Target: DUF4258 domain-containing protein, from Chloroflexota: MSADLFSTTDPLGRTVRLTERCYHDHIVVEHPDLDDPEEIERSVRLAEQIAQDTIDPQRTVYYRTYQRRPQRWLVKVVVDEQGEVVTAYRVKRMKQEEIILWQQ

Starting binder, a 90-residue minibinder: MAKKKDDDDDDEDLSQFPQINVLGPDGKLVGFVPISANPKKFRKRMKALQKILKEPGYSPQERAKILMAAIAGYRELRKAAEERKKKKKQ

This is the structural model for those sequences.
């Protein structure tokens, strides 16, 4: 039995979960600048774009603007086919090999 | 208009089929997208599908449903291609 830090619903009505294990053992370790699970949850629930990875087609990706000035930065949240967050980190733009599924 | 039920209609099983037929909100065919296991070709075809779906009458949820159906077919083609590669390595 794994404990969830959050379970939320994306703009398409799908459930997305982040476990304590993924957050503490993976996201915080690899991306310490994104150490706010509420920002991760908000980036799924209030995503500005939802995309599909075409190289790794098991992955769905959520994008939301974190910072607009002086440069635009996005929070990126990667979710697997089971609706579990795999990783999250900040990026400047969406990948070219991703296809937009939904956009605000 | 009454719907005809005969054996010569264009119903196709998506699992056997390299393309996905796109139906409008009224149930009429508005287009199709050939599905490829090649990521570059699939992206090009998905962009063409997205242009078709910009027509008025689709909600964002309806557009996403159609795109997710195409992605499901793509996932199946990618799995089949990967299994063929594993068998050839044996």
């Amino acid at each position: 039995m794994s404990a969830d830090l959050f379970s939320t619903t994306d703009p398409l009505g799908r459930t997305v979960r982040l476990t304590e294990r993924c957050y503490h053992d993976h996201i915080v370790v690899e991306h310490p600048d994104l150490d706010d699970p509420e920002e991760i949850e908000r980036s799924v629930r209030l995503a500005e774009q939802i995309a599909q990875d075409t190289i790794d087609p098991q992955r769905t990706v959520y994008y939301r603007t974190y910072q607009r000035r002086p440069q635009r930065w996005l929070v990126k949240v990667v979710v697997d086919e089971q609706g579990e967050v795999v990783t999250a980190y900040r990026v400047k733009r969406m990948k070219q090999e991703e296809i937009i599924l939904w956009q605000q | 208009m009454a719907k005809k039920k005969d054996d010569d209609d264009d119903d196709e099983d998506l699992s056997q089929f390299p393309q996905i037929n796109v139906l409008g909100p009224d149930g009429k065919l508005v287009g199709f997208v050939p599905i490829s296991a090649n990521p570059k070709k699939f992206r090009k075809r998905m962009k063409a599908l997205q242009k078709i779906l910009k027509e008025p009458g689709y909600s964002p949820q309806e557009r996403a449903k159609i795109l997710m159906a195409a992605i499901a077919g793509y996932r199946e083609l990618r799995k089949a291609a990967e299994e063929r590669k594993k068998k050839k390595k044996q």

Every structure and every effect on binding described here is computed, resting on how a structure prediction model judges the interface, and none of it has been measured.

## Trial 1: P39E + L67I

Made on the starting design, P39E + L67I is predicted to bind better, and both replacements are carried forward. Pro39, in helix 2 of the binder, packs against the target's Ile55; Glu39 has no steady contact with the target. In helix 3, Leu67 and its successor Ile67 both pack against the target's Leu101. The binder also shifts on the surface. Its Arg43 gains a hydrogen bond to the backbone of target Glu97, and its Gln61 gains one to the backbone of Leu12, while Phe42 and Arg43 give up packing on Thr54. Ile67 keeps the greasy contact of Leu67, so the gain may owe more to the new placement than to either side chain alone, but the trial cannot separate them.

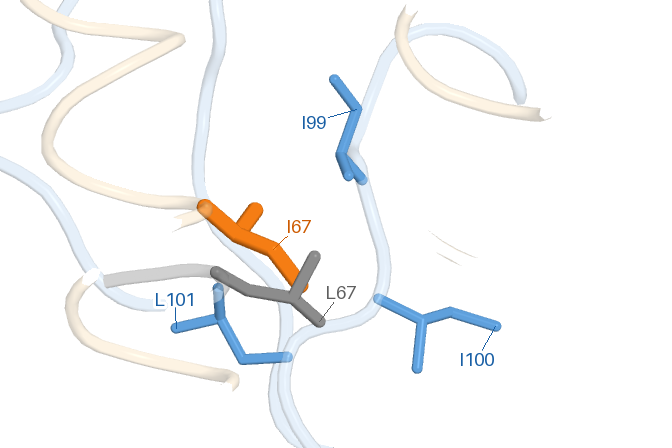
Close-up of L67I, with the old side chain in gray, the new one in orange and the target's Ile99, Ile100 and Leu101 in blue. The close-ups each come from a single predicted structure, whose polar contacts are dashed; only those that persist from model to model count as bonds in the text.

## Trial 2: I67V + M68F

I67V + M68F, on the current lead, is expected to reduce affinity strongly, so the lead stands. Both positions sit in helix 3 of the binder. Ile67 packs on the target's Leu101, and Met68 lies against Leu101 and Gln52. With Val67 and Phe68 in place, the model no longer settles on a placement for the binder, so there are no new contacts to compare. Val is smaller than Ile, and Phe is a stiff ring where Met is flexible; either change could disturb the fit around Leu101, and the pair does not show which matters.

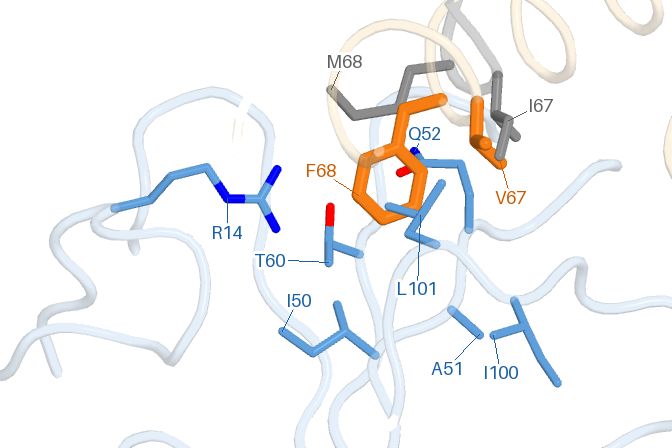
Close-up of M68F and I67V laid onto the earlier design's pose, with the target's Arg14, Gln52 and Leu101 among the residues drawn.

## Trial 3: R43K + R75Y

The predicted effect of R43K + R75Y is strongly negative, and the current lead is kept. Arg43, in helix 2, hydrogen-bonds to the target's Thr54 and to the backbone of Glu97. Arg75, in helix 3, hydrogen-bonds to the backbone of Ile55 and packs on Asp56 and Pro57. Once both are replaced, no dependable placement is predicted. Lys43 keeps the positive charge, whereas Tyr75 loses it beside the acidic Asp56. That loss is a plausible cause, though not one this pair can isolate.

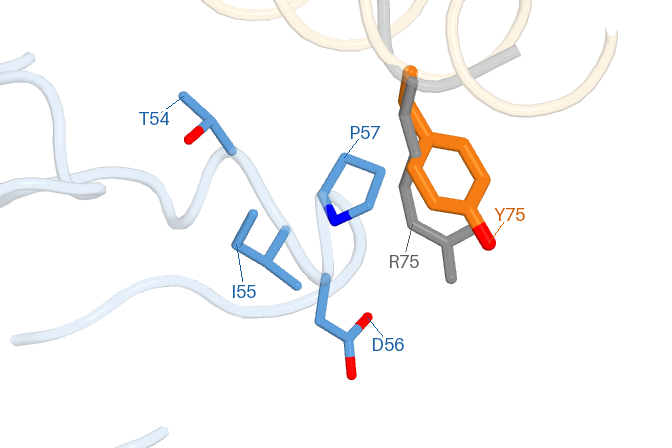
Close-up of R75Y, with the target's Thr54, Ile55, Asp56 and Pro57.

## Trial 4: I71V + R75F

I71V + R75F is predicted to be severely harmful, and neither replacement is kept. Here the model does place the binder, so the contacts can be compared. In helix 3, Val71 touches the same target residues as Ile71: Gln52, Thr54 and Ile99. Phe75 retains only the packing on Pro57, without Arg75's hydrogen bond to the backbone of Ile55 or its contact with Asp56. Phe has neither the charge nor the polar group of Arg, which probably accounts for part of the drop, although a contribution from the smaller Val71 cannot be excluded.

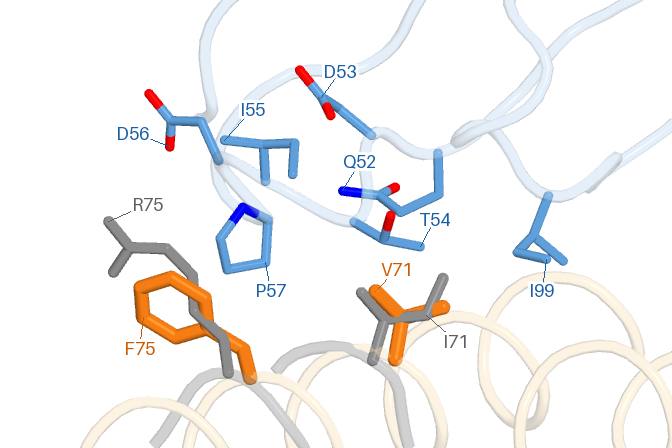
Close-up of I71V and R75F, with the target's Gln52, Thr54, Ile55, Asp56, Pro57 and Ile99 among the residues drawn.

## Trial 5: F42M + Q50F

F42M + Q50F is expected to hurt binding badly, leaving the current lead unchanged. Both residues belong to helix 2. Phe42 packs on the target's Ile99, and Gln50 hydrogen-bonds to the backbone of Ile100. The altered binder has no reliable predicted placement. Met42 is still hydrophobic, but Phe50 cannot make the hydrogen bond that Gln50 makes with its side chain, which may be the heavier loss. The two effects remain tangled.

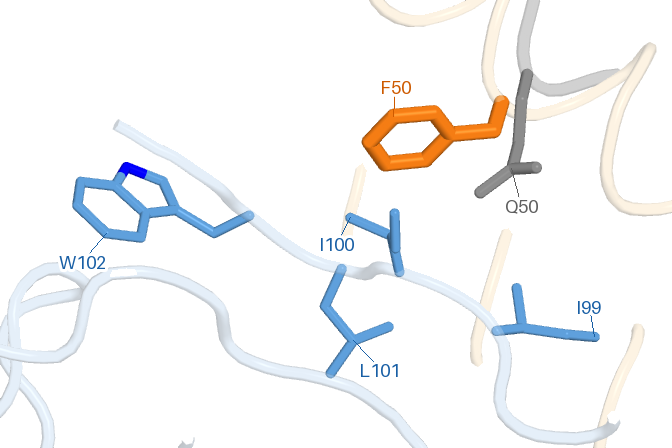
Close-up of Q50F laid onto the earlier design's pose, with the target's Ile99, Ile100, Leu101 and Trp102.

## Trial 6: M68L + I71F

With M68L + I71F the predicted effect is positive, and this design becomes the current lead. In helix 3, Leu68 still packs on the target's Leu101 but leaves Gln52. Phe71 keeps Ile71's contacts with Gln52, Thr54 and Ile99 and adds Asp53 and Pro57. Nearby, Glu39 now hydrogen-bonds to Thr54 and packs on Thr54 and Ile55, and Arg75 turns from the backbone of Ile55 to a salt bridge with Glu81. Phe42 loses Ile99, and Arg43 loses its hydrogen bond to the backbone of Glu97. The larger aromatic side chain at 71 probably helps by covering more of the target, though M68L shares the result.

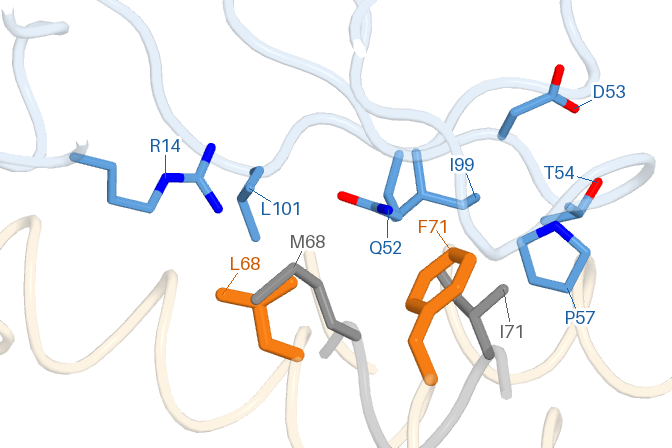
Close-up of I71F and M68L, with the target's Gln52, Asp53, Thr54, Pro57, Ile99 and Leu101 among the residues drawn.

## Trial 7: R43Q + R75L

R43Q + R75L is predicted to bind far worse, so the current lead remains. Arg43 packs on the target's Glu97 from helix 2; Arg75, in helix 3, packs on Pro57 and Gln58 and forms the salt bridge with Glu81. After the replacements, the model cannot place the binder with any certainty. Both remove a positive charge near an acidic target residue, and Leu75 certainly cannot form a salt bridge. That fits the result without dividing the blame.

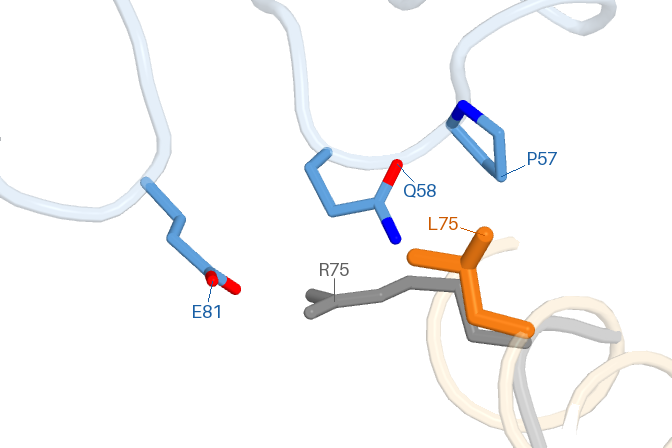
Close-up of R75L laid onto the earlier design's pose, with the target's Pro57, Gln58 and Glu81.

## Trial 8: K4R + R75A

K4R + R75A is predicted to be strongly harmful, and the lead does not change. Lys4, in helix 1, has no steady contact with the target, and Arg4 would carry the same charge. Arg75 is the residue with a role at the interface, packing on the target's Pro57 and Gln58 and pairing with Glu81. The modelled placement becomes unreliable after the replacements. Since Ala is small and uncharged, the loss of Arg75 is the likelier cause, though the trial does not test it alone.

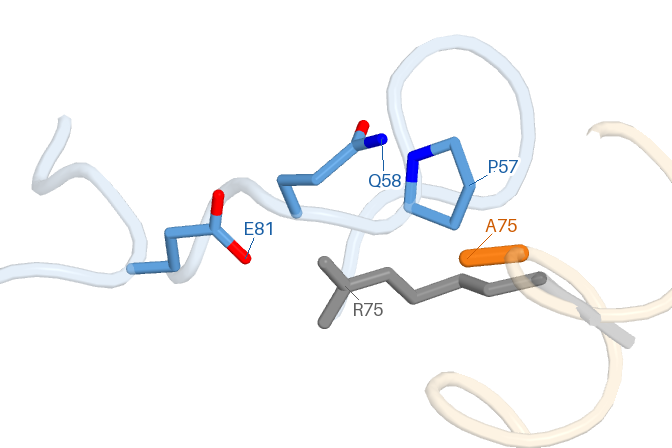
Close-up of R75A laid onto the earlier design's pose, with the target's Pro57, Gln58 and Glu81.

## Trial 9: E39D + F71A

E39D + F71A is expected to reduce affinity sharply; the current lead stays. Glu39, in helix 2, hydrogen-bonds to the target's Thr54 and packs on Thr54 and Ile55. Phe71, in helix 3, covers Gln52, Asp53, Thr54, Pro57 and Ile99. No trustworthy placement survives the replacements. Asp39 keeps the negative charge on a shorter side chain, while Ala71 gives up nearly all of the aromatic bulk. The second change looks more costly, but the two are made together.

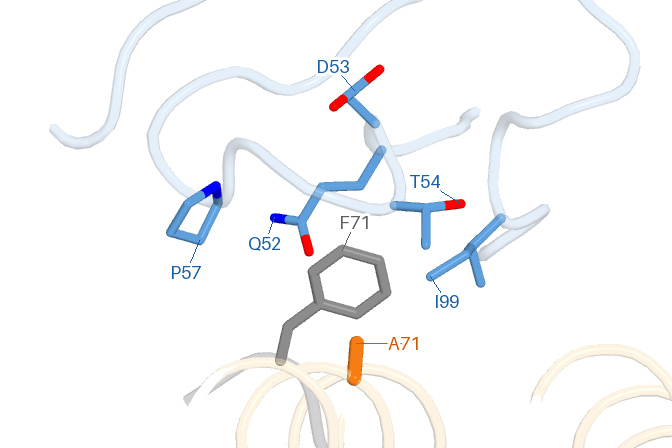
Close-up of F71A, with the target's Gln52, Asp53, Thr54, Pro57 and Ile99.

## Trial 10: P60A + R63V

For P60A + R63V the predicted effect is strongly negative, and the replacements are dropped. Both positions lie early in helix 3, at the fringe of the interface: Pro60 only grazes the target's Leu12 and Trp102, and Arg63 only grazes Leu101. Even so, the model loses its hold on where the binder sits. Such light contacts do not explain so large an effect, and the trial leaves open which replacement is responsible.

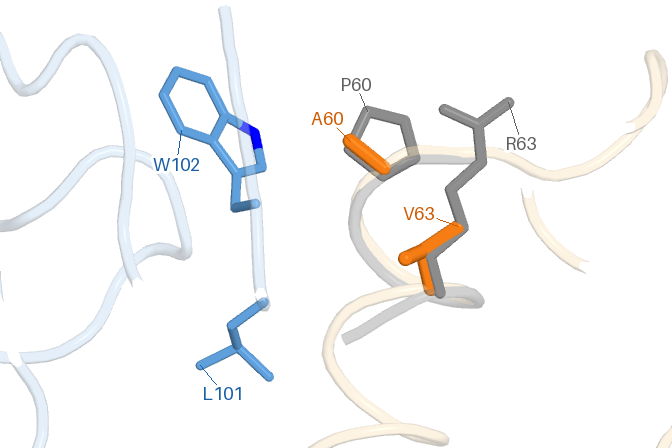
Close-up of P60A and R63V laid onto the earlier design's pose, with the target's Leu101 and Trp102.

## Trial 11: A64L + F71L

A64L + F71L is predicted to be much worse for binding, so the current lead holds. In helix 3, the small Ala64 packs on the target's Leu12, and Phe71 spans Gln52, Asp53, Thr54, Pro57 and Ile99. The changed binder gets no clear placement. Leu64 may be too large for its spot, and Leu71 is hydrophobic but lacks the aromatic ring. Either could contribute, and the contacts do not choose between them.

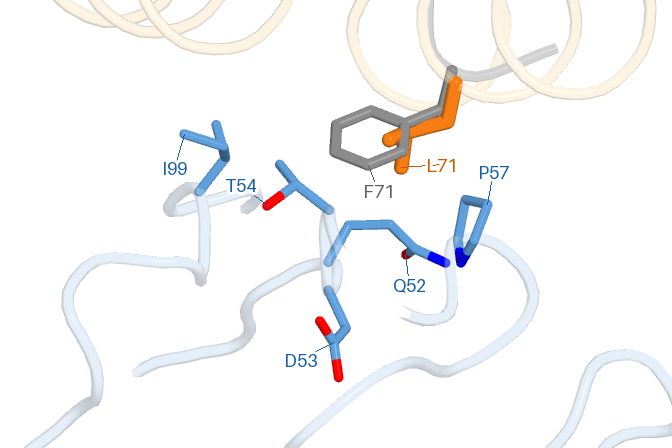
Close-up of F71L laid onto the earlier design's pose, with the target's Gln52, Asp53, Thr54, Pro57 and Ile99.

## Trial 12: L68A + R75Y

L68A + R75Y is expected to hurt severely, and the lead is retained. Leu68 packs on the target's Leu101, while Arg75, further along helix 3, packs on Pro57 and Gln58 and holds its salt bridge with Glu81. The model finds no convincing placement for the new version. Ala68 offers much less hydrophobic surface, and Tyr75 has no positive charge to pair with Glu81. Both losses are plausible contributors.

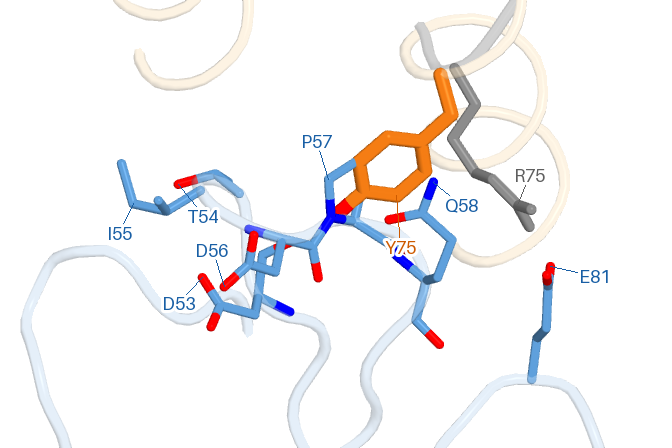
Close-up of R75Y laid onto the earlier design's pose, with the target's Pro57, Gln58 and Glu81 among the residues drawn.

## Trial 13: K47R + L68M

K47R + L68M is predicted to bind worse, though without the collapse of placement seen in many other trials, and the current lead stays. In helix 2, Arg47 keeps Lys47's hydrogen bond to the backbone of the target's Gln96 but loses the packing on Ile99. Met68 still packs on Leu101. Elsewhere, Gln50 leaves Ile100 and Phe71 leaves Asp53, while Arg43 gains packing on Thr54 and Arg75 a hydrogen bond to the backbone of Pro57. The lost packing may outweigh these gains, but neither replacement can be singled out.

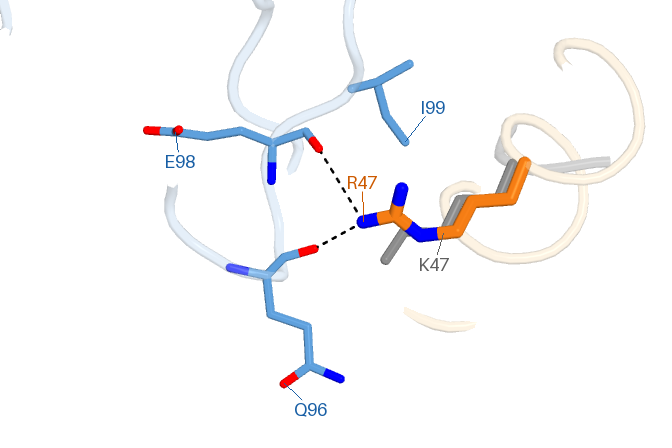
Close-up of K47R, with the target's Gln96, Glu98 and Ile99.

## Trial 14: Q50W + F71Y

Q50W + F71Y is predicted to be highly detrimental, and neither replacement is adopted. Gln50, in helix 2, packs on the target's Ile99 and Ile100; Phe71, in helix 3, packs on Gln52, Asp53, Thr54, Pro57 and Ile99. The binder's placement becomes uncertain. Trp50 is far bulkier than Gln50, and Tyr71 adds a polar hydroxyl to an otherwise similar ring. Crowding at 50 is a reasonable guess, but the result does not exclude a cost at 71.

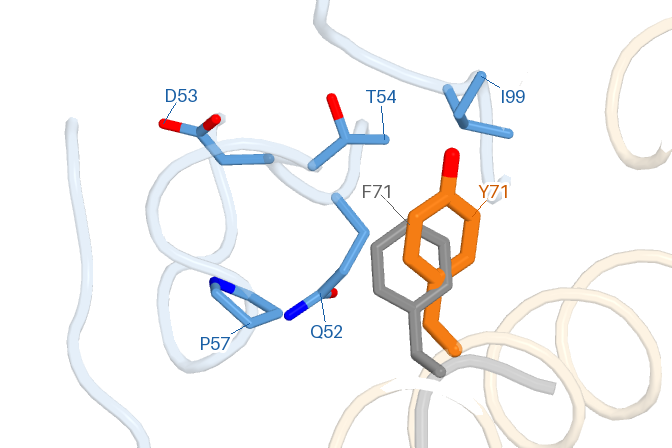
Close-up of F71Y laid onto the earlier design's pose, with the target's Gln52, Asp53, Thr54, Pro57 and Ile99.

## Trial 15: F71S + Y74F

F71S + Y74F is expected to reduce affinity greatly, so the current lead is unchanged. Both residues are in helix 3. Phe71 packs on the target's Gln52, Asp53, Thr54, Pro57 and Ile99, and Tyr74 packs on Thr54 and Pro57 while hydrogen-bonding to the backbone of Thr54. No firm placement is predicted afterwards. Ser71 is small and polar, and Phe74 lacks the hydroxyl needed for that hydrogen bond. Each replacement removes something useful, so the harm cannot be apportioned.

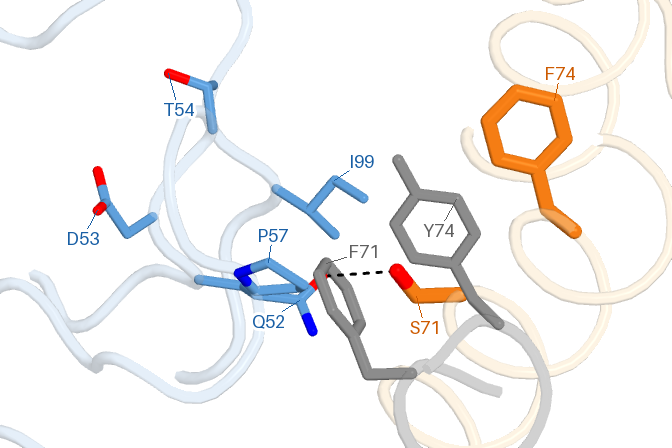
Close-up of F71S and Y74F, with the target's Gln52, Asp53, Thr54, Pro57 and Ile99.

## Trial 16: E39Y + Q50N

The predicted effect of E39Y + Q50N is negative, and the lead stands. In helix 2, Tyr39 reproduces Glu39's contacts, a hydrogen bond to the target's Thr54 and packing on Thr54 and Ile55. Asn50, shorter than Gln50, keeps Ile99 but loses Ile100. Lys47 also leaves Ile99, and Tyr74 loses both its packing on Thr54 and its hydrogen bond to that residue's backbone. Arg43 gains a hydrogen bond to the backbone of Gln96. The weakened contacts around Thr54 and Ile100 probably matter, whichever replacement causes them.

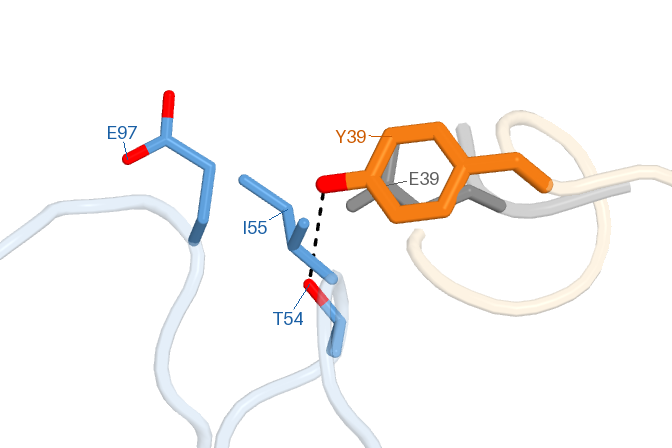
Close-up of E39Y, with the target's Thr54, Ile55 and Glu97.

## Trial 17: D7K + I66Q

D7K + I66Q is predicted to be helpful, and both replacements enter the current lead. Asp7, in helix 1, and Ile66, in helix 3, have no steady contact with the target, and neither do Lys7 and Gln66. The only listed change at the interface is a small loss, as Gln50 stops packing on Ile100. The contacts therefore do not explain the gain. An indirect effect on the binder itself is possible, but nothing here demonstrates it.

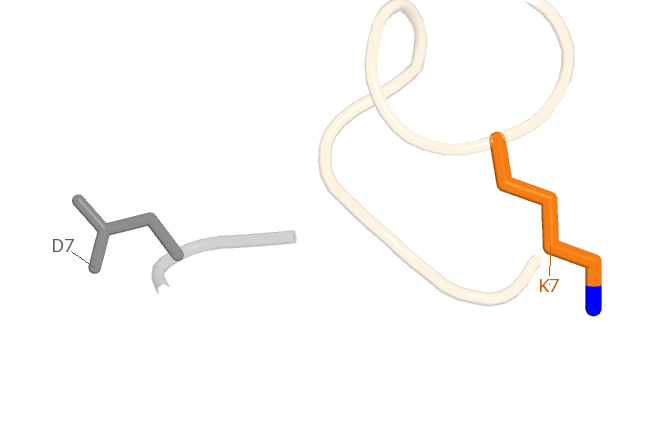
Close-up of D7K, with the old binder laid onto the new pose and no target residue near enough to be drawn.

## The final design

The design from Trial 17 is the overall best, and it is predicted to bind far better than the starting design. It carries P39E, L67I, M68L, I71F, D7K and I66Q.

Final binder: MAKKKDKDDDDEDLSQFPQINVLGPDGKLVGFVPISANEKKFRKRMKALQKILKEPGYSPQERAKQILAAFAGYRELRKAAEERKKKKKQ

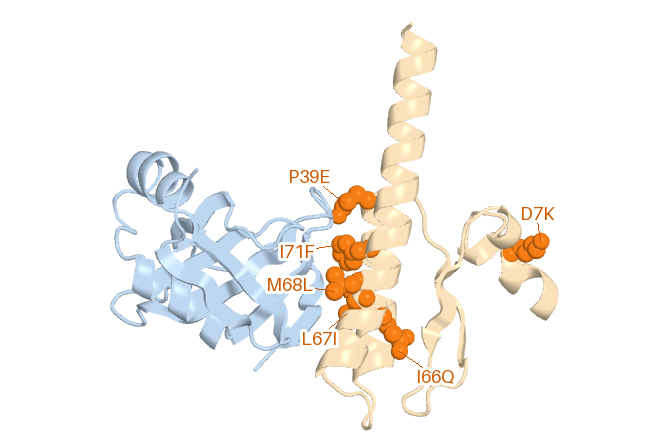
The whole final complex, with the target in pale blue, the binder in pale orange and the side chains that differ from the start as orange spheres.

## What this target wants from a binder

The predictions favor a binder that lays two helices across the target's Thr54 to Gln58 loop and its Ile99 to Leu101 strand.

Position 75 gives the most consistent lesson. Arg75 sits near acidic target residues and pairs with Glu81 in the final design; Tyr, Phe, Leu and Ala all come with large predicted losses, alongside several different partners. A long, positively charged side chain is favored there.

Position 71 favors Phe, which reaches Gln52, Asp53, Thr54, Pro57 and Ile99. Ala, Leu, Ser and even Tyr fare much worse, though always beside a second replacement. Positions 67 and 68 favor mid-sized hydrophobic side chains against Leu101: Ile and Leu are in the final design, while the trials with Val67, Phe68, Ala68 or Met68 all do worse.

In helix 2, Gln50 seems best kept, since Phe, Trp and Asn all accompany losses. Glu39 is a reasonable partner for Thr54, with Asp and Tyr less favored in their pairs. Arg43, Phe42, Lys47, Ala64 and Tyr74 also touch the target, but their replacements are never tested alone, so their individual worth stays uncertain.

What to avoid, then, is removing the charge at 75, shrinking or adding polarity to the side chain at 71, and placing large aromatics at 50. Contacts are not the whole account either: replacements at 60 and 63, on the fringe, coincide with a large loss, and those at 7 and 66, away from the target, with a gain.